Q: What is the target, and how does the starting design sit on it?

A: The target is PTS sugar transporter subunit IIBC from Schaalia, possibly one domain of it. The binder is an antibody Fv, numbered sequentially along each chain.

Target: MEKEIAQALVDGLGGASNIAEIESCMVRIRVEVHNPLKVNDDALRVGPVIALVRVDEVIQIVAGEASEELAAHMLQLCKAQEENLSSVTAPRHAS

Starting design: VH: EVQLVQSGAEVKKPGSSVKVSCKASGYTFTSSTFNWVRQAPGQGLEWMGEIYTQYGVTFYAQKFQGRVTITADKSTSTAYMELSSLRSEDTAVYYCARRSGNRRLRRVFDYWGQGTTVTVSS VL: DIQMTQSPSSLSASVGDRVTITCRISENIGSYLAWYQQKPGKAPKLLIYAADNLADGVPSRFSGSGSGTDFTLTISSLQPEDFATYYCQHIHNFRWTFGQGTKLEIK

Here is the predicted structure of the unmutated complex.
């Protein structure tokens, strides 16, 4: 499933909190991370991923035709995690 | 050549909504994200939200969650920000800004719209 | 949640002075901090990216330094056109944050 693969990619990148930017172009997903030491290359070699290119904080995941859909799922996972963190801090007693 | 051109000033009553547009030109619209930033009179810059124009995925500042809706129309290369349930403290200049797609200019807004003044008064 | 505090909130200086503005962040963010200049009635303009890199067209009297939690913007010889408000910025957890701003007035 593309959603399961997308979750594995987010986890392998060090989790949503380590991701600074996601985009896709053609057959690649370009990810910028905050801390490249949290990236697990072996964890990123899943599903349609055929290659990784790393330069400093930038990881390019070559996933072919799946790249755009995977990037969209990865962004949705990051959004869900961000919203979960925000809801934990939301005031419940502000009356 | 990159340009972000925003819609004109608006005067609104409390409780209403405003929708500000930002038309982009000079680059591939889906190659970057759009951000909305506001600035109340005499105050600092306040980030409101971001849209990944390629996917329609949005992130909102917690303060505006539930009141702000950011959208994009790929066919017209235009991003929109709608703020509902307006209050007098929403009086501000609203800017759109593009997140740079340049590999060297990481994690910055490299181009900004001219700003749209929204005034909320009784 | 990440807090960004600029110091000072405002300052007055004379043409030719060296001006230093700081941005302190509550967590170590590495080196990806940006600085913007905003003149009255205008949109912000990018000055510095990744802590210490000048954006295109920015005069060399501007410089940035720092990493981790403490960052500095320096104007080596203040010019009349440098009257503006300066903001630091970063992104964490898909949320952008600006410092509260430093208003620089020419004395």
């Amino acid at each position: 499933m593309e959603k399961e693969i997308a979750q594995a990619l987010v986890d392998g990148l060090g989790g949503a909190s380590n991701i600074a930017e996601i985009e896709s172009c053609m057959v690649r997903i370009r990810v910028e991370v905050h801390n490249p030491l949290k990236v697990n290359d072996d964890a990123l070699r899943v599903g349609p991923v055929i290659a990784l290119v790393r330069v400093d904080e930038v990881i390019q995941i070559v996933a072919g035709e799946a790249s755009e859909e995977l990037a969209a799922h990865m962004l949705q996972l990051c959004k869900a995690q961000e919203e979960n963190l925000s809801s934990v801090t939301a005031p419940r007693h502000a009356s | 050549e990159v340009q972000l051109v925003q819609s004109g000033a608006e005067v609104k009553k409390p409780g209403s909504s405003v929708k500000v547009s930002c038309k982009a030109s000079g680059y591939t619209f889906t190659s970057s994200t759009f951000n909305w930033v506001r600035q109340a009179p005499g105050q600092g810059l306040e980030w409101m939200g971001e849209i990944y124009t390629q996917y329609g995925v949005t992130f909102y500042a917690q303060k505006f969650q539930g009141r702000v809706t950011i959208t994009a129309d790929k066919s017209t290369s235009t991003a929109y920000m709608e703020l509902s349930s307006l209050r007098s403290e929403d009086t501000a200049v609203y800017y759109c800004a593009r997140r740079s797609g340049n590999r060297r200019l990481r994690r910055v807004f490299d181009y900004w719209g001219q700003g749209t003044t929204v005034t909320v008064s009784s | 949640d990440i807090q960004m505090t600029q110091s000072p909130s405002s300052l007055s200086a004379s043409v030719g002075d060296r001006v230093t503005i700081t941005c302190r962040i509550s967590e170590n963010i590495g080196s990806y901090l940006a600085w913007y200049q905003q003149k009255p009635g205008k949109a912000p303009k990018l000055l510095i990216y990744a802590a210490d890199n000048l954006a295109d067209g920015v005069p060399s009297r501007f410089s940035g330094s720092g990493s981790g939690t403490d960052f500095t913007l320096t104007i080596s010889s203040l010019q009349p056109e440098d009257f503006a408000t300066y903001y630091c910025q970063h992104i964490h957890n898909f949320r952008w944050t600006f410092g509260q701003g430093t208003k620089l007035e020419i004395k």

Heavy CDR-H2 lies along the target helix carrying A71, L75 and K79, while CDR-H3 arginines pair with target E21 and E32. Light CDR-L3 reaches target I19, C78 and E82. All structures and outcomes here are computed, and none has experimental confirmation.

Q: What happens with heavy Y to K at position 52, V to Q at 57 and R to K at 107?

A: Heavy Y52 and V57 rest on target L75, and heavy R107 hydrogen-bonds to target V33 and H34. The mutant is predicted to bind far worse than the parent sequence. It has no reliable placement, possibly because polar side chains cover a leucine poorly.

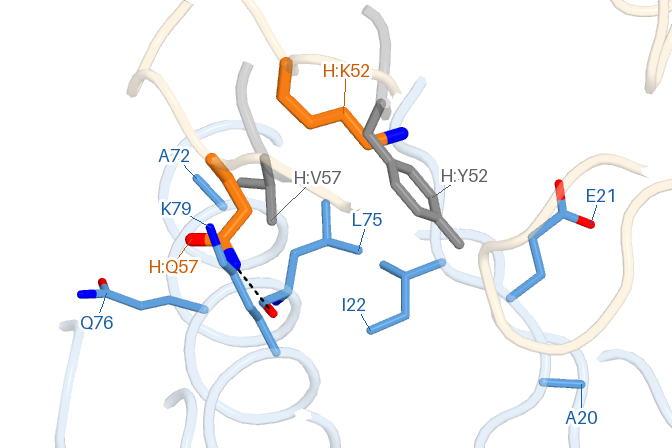
Heavy V57Q and Y52K near target L75, Q76 and K79, with old side chains gray, new ones orange and target residues blue. In every panel, a dashed line is a polar contact in that particular model; only those that persist from model to model count as bonds in the text.

Q: And heavy Y to N at 52 with light Y to D at 32?

A: These tyrosines touch target L75 and E57, respectively. Computed binding goes down sharply, leaving the docking uncertain. Asparagine may be too short, and aspartate may repel the glutamate.

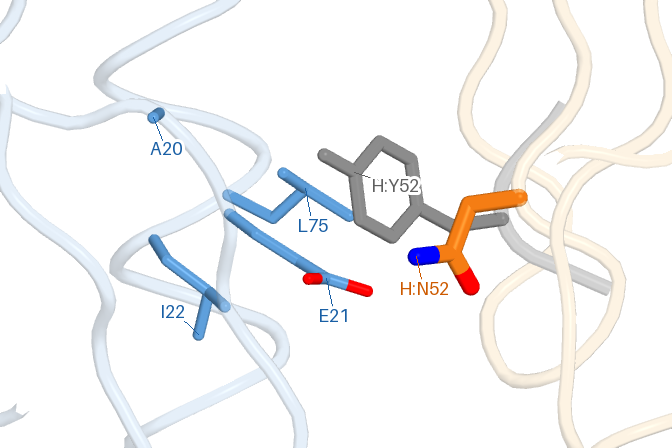
Heavy Y52N near target E21 and L75.

Q: What if heavy Y to N at 52 comes with heavy R to Q at 99?

A: Besides the ring on target L75, this replaces a salt bridge to target E21. The pair is predicted to weaken binding. Neither new residue holds a contact, the binder shifts, and heavy Y55 loses its hydrogen bonds to target S24, suggesting that one or both originals help position the loops.

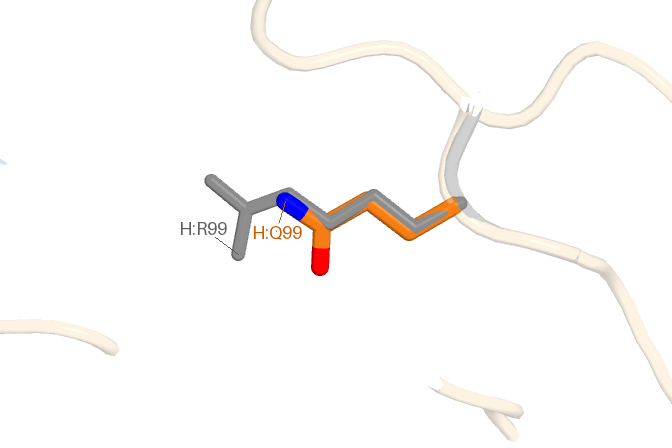
Heavy R99Q, with the old binder laid onto the new pose and no target residue near enough to draw.

Q: How about heavy F to R at 59, light F to W at 94 and light R to E at 95?

A: Both phenylalanines touch target C78, and light R95 pairs with target E82. This combination is predicted to be very damaging. No dependable pose emerges; plausibly the new arginine repels target K79 and the new glutamate repels E82.

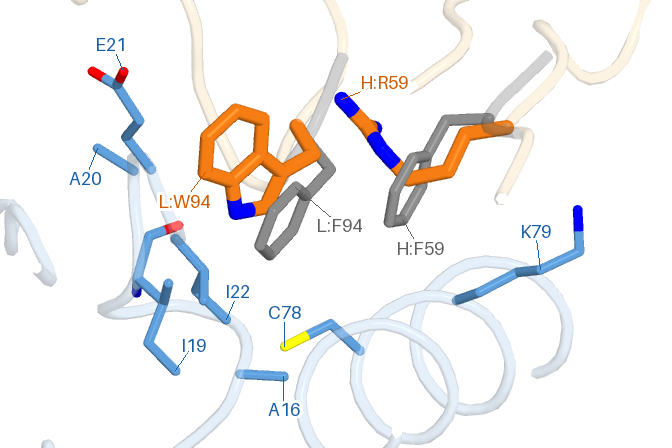
Light F94W and heavy F59R, laid onto the parent's pose near target I19, C78 and K79.

Q: What about heavy G to S at 101 and light F to L at 94?

A: The glycine has no lasting contact, and the phenylalanine sits against target I19 and C78. This mutant scores above the parent sequence and replaces it. Leucine keeps that hydrophobic contact and adds target A20, while serine stays unengaged. Either mutation could be responsible.

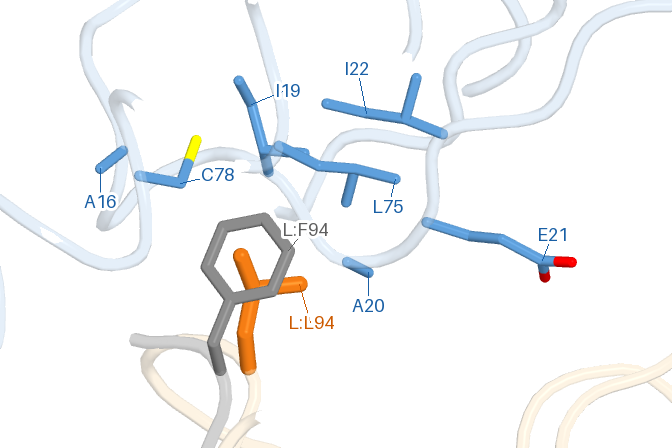
Light F94L beside target I19, A20 and C78.

Q: Then heavy S to I at 100, light I to R at 91 and light H to Y at 92?

A: The serine has no stable contact, while the light residues only graze the target around H34. The set is predicted to be advantageous and becomes the parent sequence. Light R91 bonds to the target's A20 backbone and pairs with E21, light Y92 leans on target H34, and heavy I100 finds no partner. The light chain's closer fit is a likely reason.

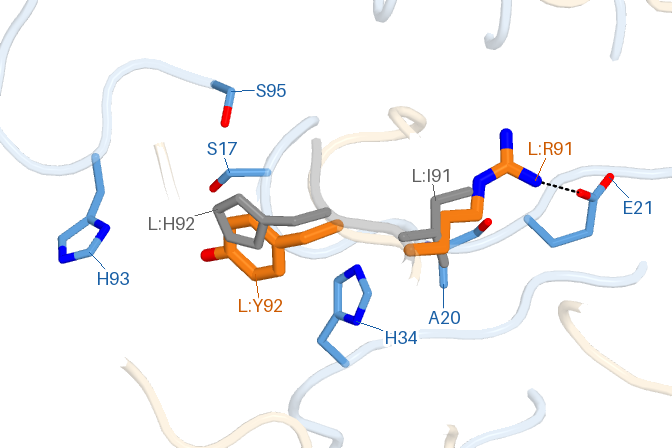
Light I91R and H92Y near target A20, E21 and H34.

Q: What comes of heavy F to E at 59 and light N to L at 93?

A: Heavy F59 covers target L75 and K79, and light N93 touches target S17. The mutant scores far below the parent sequence. Its placement is unresolved, perhaps because glutamate cannot replace a ring on a hydrophobic surface.

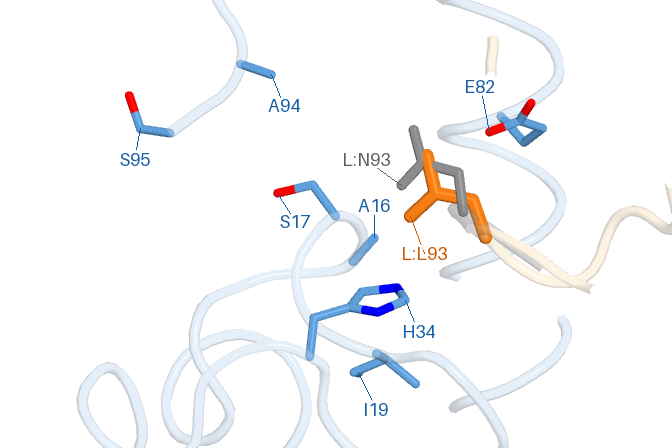
Light N93L near target S17 and H34.

Q: And heavy Q to R at 54, with light L back to F at 94?

A: The glutamine brushes target S24 and E68, and the leucine now touches target A20 and C78. Computed binding goes up, and both mutations enter the parent sequence. Heavy R54 forms a salt bridge with target E68, and light F94 spans target I19, E21, L75 and C78. Position 94 has now changed both ways in improved mutants, so the added charge pair may matter more, though it is never tested alone.

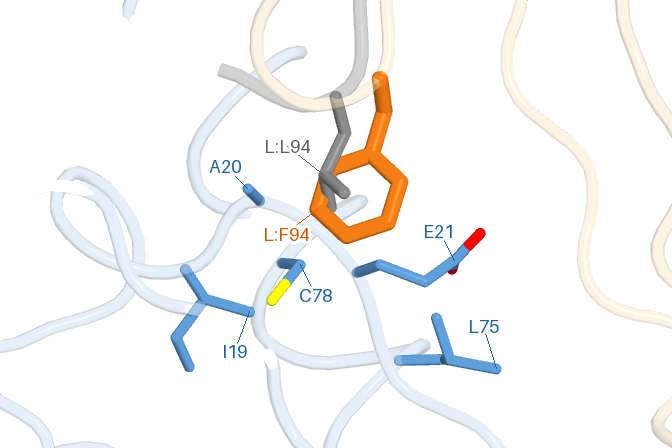
Light L94F among target I19, E21, L75 and C78.

Q: How does heavy F to E at 59 fare with light Y to W at 92 and N to D at 93?

A: Heavy F59 lies across target L75, C78, K79 and E82, and both light residues contact target H34. The mutant is predicted to bind much worse. No convincing pose forms, again possibly because an acid replaces the ring, here beside target E82.

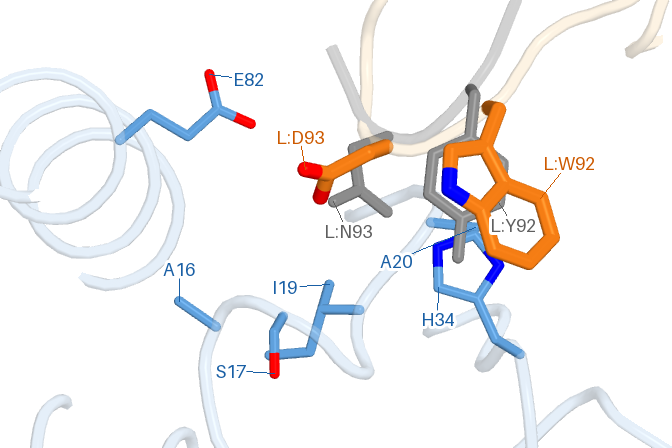
Light N93D and Y92W near target H34 and E82.

Q: What of heavy Y to R at 52, heavy R to L at 103 and light F to I at 94?

A: Heavy Y52 now hydrogen-bonds to target E21 and shares target L75 with light F94; heavy R103 has no regular partner. Computed binding goes down steeply. The docking is too uncertain to interpret, although removing both rings may leave L75 poorly covered.

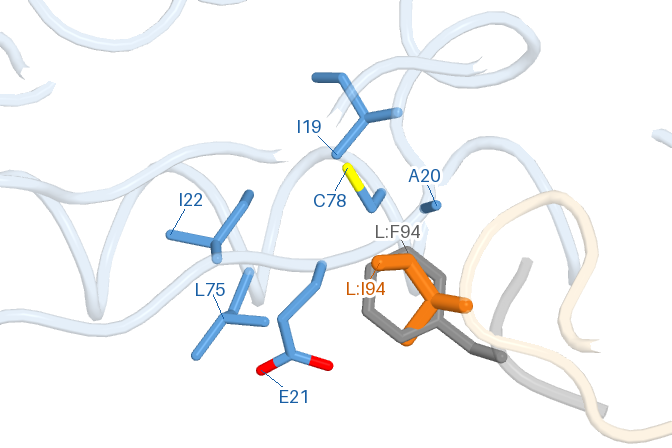
Light F94I near target I19, L75 and C78.

Q: And heavy F to G at 59 with light N to S at 93?

A: The phenylalanine lies on the target helix, and the asparagine hydrogen-bonds to target H34. These mutations are predicted to weaken binding greatly. Both replacements make only glancing contact, the binder moves, and heavy T58 loses its hydrogen bonds to target K79. The missing ring may have braced that stretch.

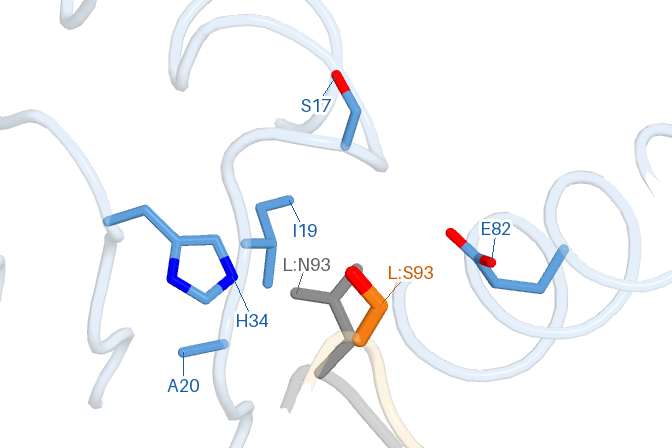
Light N93S near target H34 and E82.

Q: What about heavy Y to R at 55 and S to I at 101?

A: Heavy Y55 hydrogen-bonds to target S24 and rests on E68, A71, A72 and L75; heavy S101 now bonds to target E23. The pair is predicted to be severely damaging. Arginine keeps only target A72, and isoleucine touches E23 without bonding, so lost hydrogen bonds and packing probably both count.

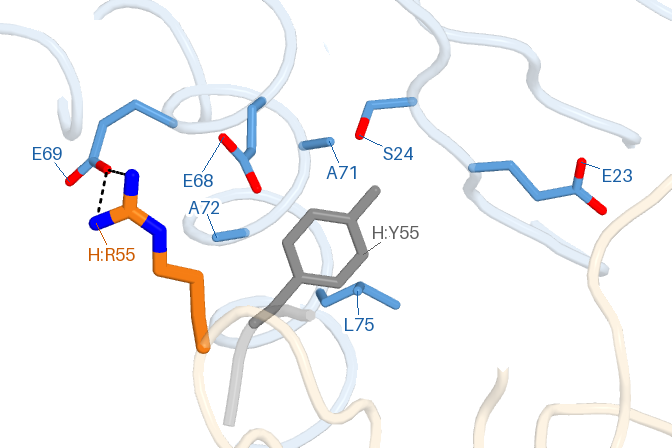
Heavy Y55R near target S24, A72 and L75.

Q: How about heavy R to A at 99 and light R to I at 91?

A: Both arginines form salt bridges with target E21. The mutant scores below the parent sequence. Neither replacement engages the target, and heavy R107 switches from target E32 to E21, apparently an incomplete substitute.

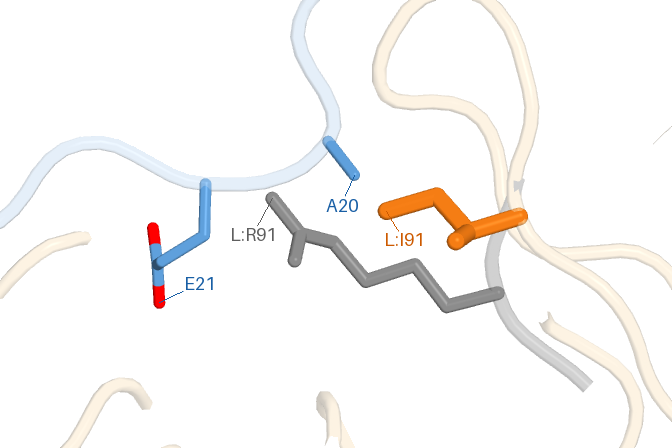
Light R91I near target A20 and E21.

Q: And heavy Y to I at 52 with light F to P at 94?

A: Both rings contact target E21 and L75. This mutant is predicted to bind far worse. Isoleucine hardly reaches L75, and proline touches target E82 instead, which suggests that being nonpolar is insufficient without enough reach.

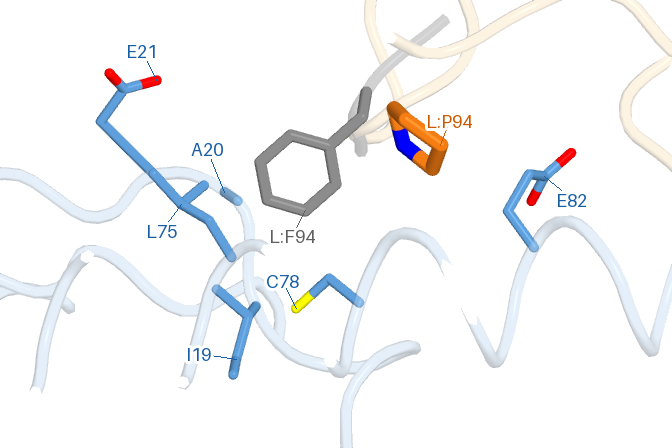
Light F94P near target L75, C78 and E82.

Q: What happens with light N to M at 93, F to W at 94 and T to Q at 97?

A: Light N93 bonds to target H34, light F94 occupies the patch around target I19 and C78, and light T97 has no consistent contact. The set is predicted to be tolerated, scoring about level, and the parent sequence stays. Tryptophan also reaches target A20 and E82, while methionine leaves H34 for target S17. Gains and losses may cancel.

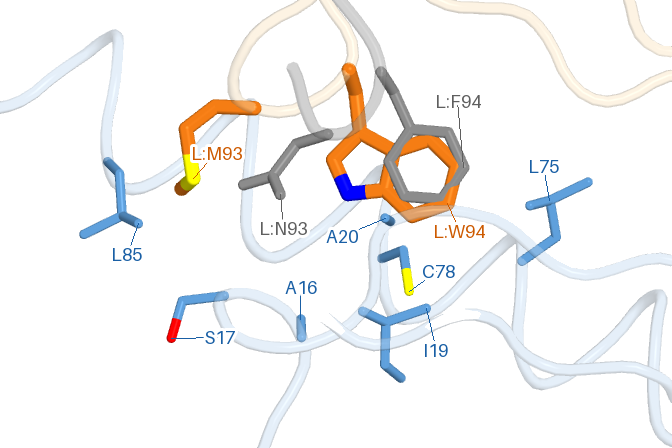
Light F94W and N93M near target S17, I19 and C78.

Q: And heavy R to H at 54, Y to T at 55 and V to S at 57?

A: These residues line the target helix from E68 to K79. Computed binding goes down heavily. The E68 salt bridge and the hydrogen bonds to target S24 disappear, and packing thins, probably because the smaller side chains fall short.

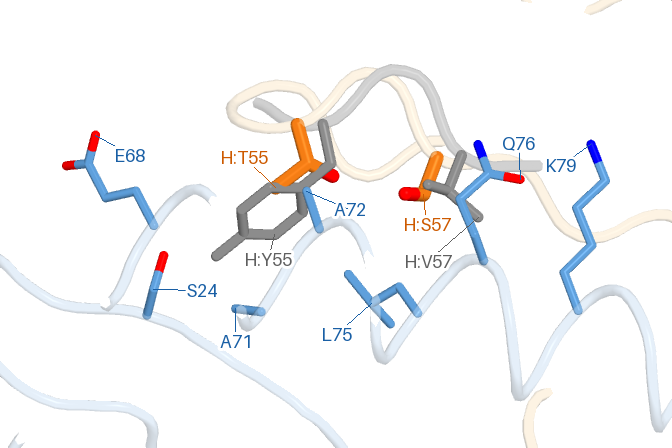
Heavy Y55T and V57S near target S24, A72 and L75.

Q: Which design comes out best overall?

A: The one carrying heavy R54, I100 and S101 with light R91 and Y92. It is predicted to bind far better than the start, with a confidently modelled interface.

Final design: VH: EVQLVQSGAEVKKPGSSVKVSCKASGYTFTSSTFNWVRQAPGQGLEWMGEIYTRYGVTFYAQKFQGRVTITADKSTSTAYMELSSLRSEDTAVYYCARRISNRRLRRVFDYWGQGTTVTVSS VL: DIQMTQSPSSLSASVGDRVTITCRISENIGSYLAWYQQKPGKAPKLLIYAADNLADGVPSRFSGSGSGTDFTLTISSLQPEDFATYYCQHRYNFRWTFGQGTKLEIK

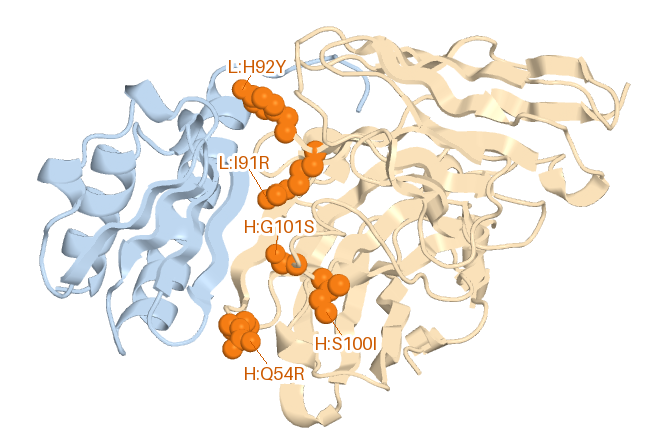
The final complex, with the target pale blue, the binder pale orange and side chains that differ from the start as orange spheres.

Q: What does this target want from a binder?

A: The predictions favor aromatic rings at heavy 52, 55 and 59 around target L75, with heavy Y55 also bonding to target S24, and heavy V57 and T58 against target K79. Light 94 suits a sizeable hydrophobic residue, with F, L and W all accommodated, and light Y92 covers target H34.

They also favor arginines facing the target's glutamates: heavy 54 at E68, heavy 99 and light 91 at E21, heavy 106 and 107 at E32, and light 95 at E82. They disfavor acids near those glutamates, and trading the CDR-H2 rings for smaller or charged residues, even arginine. Since every mutant combines several mutations, each single-position preference remains an inference.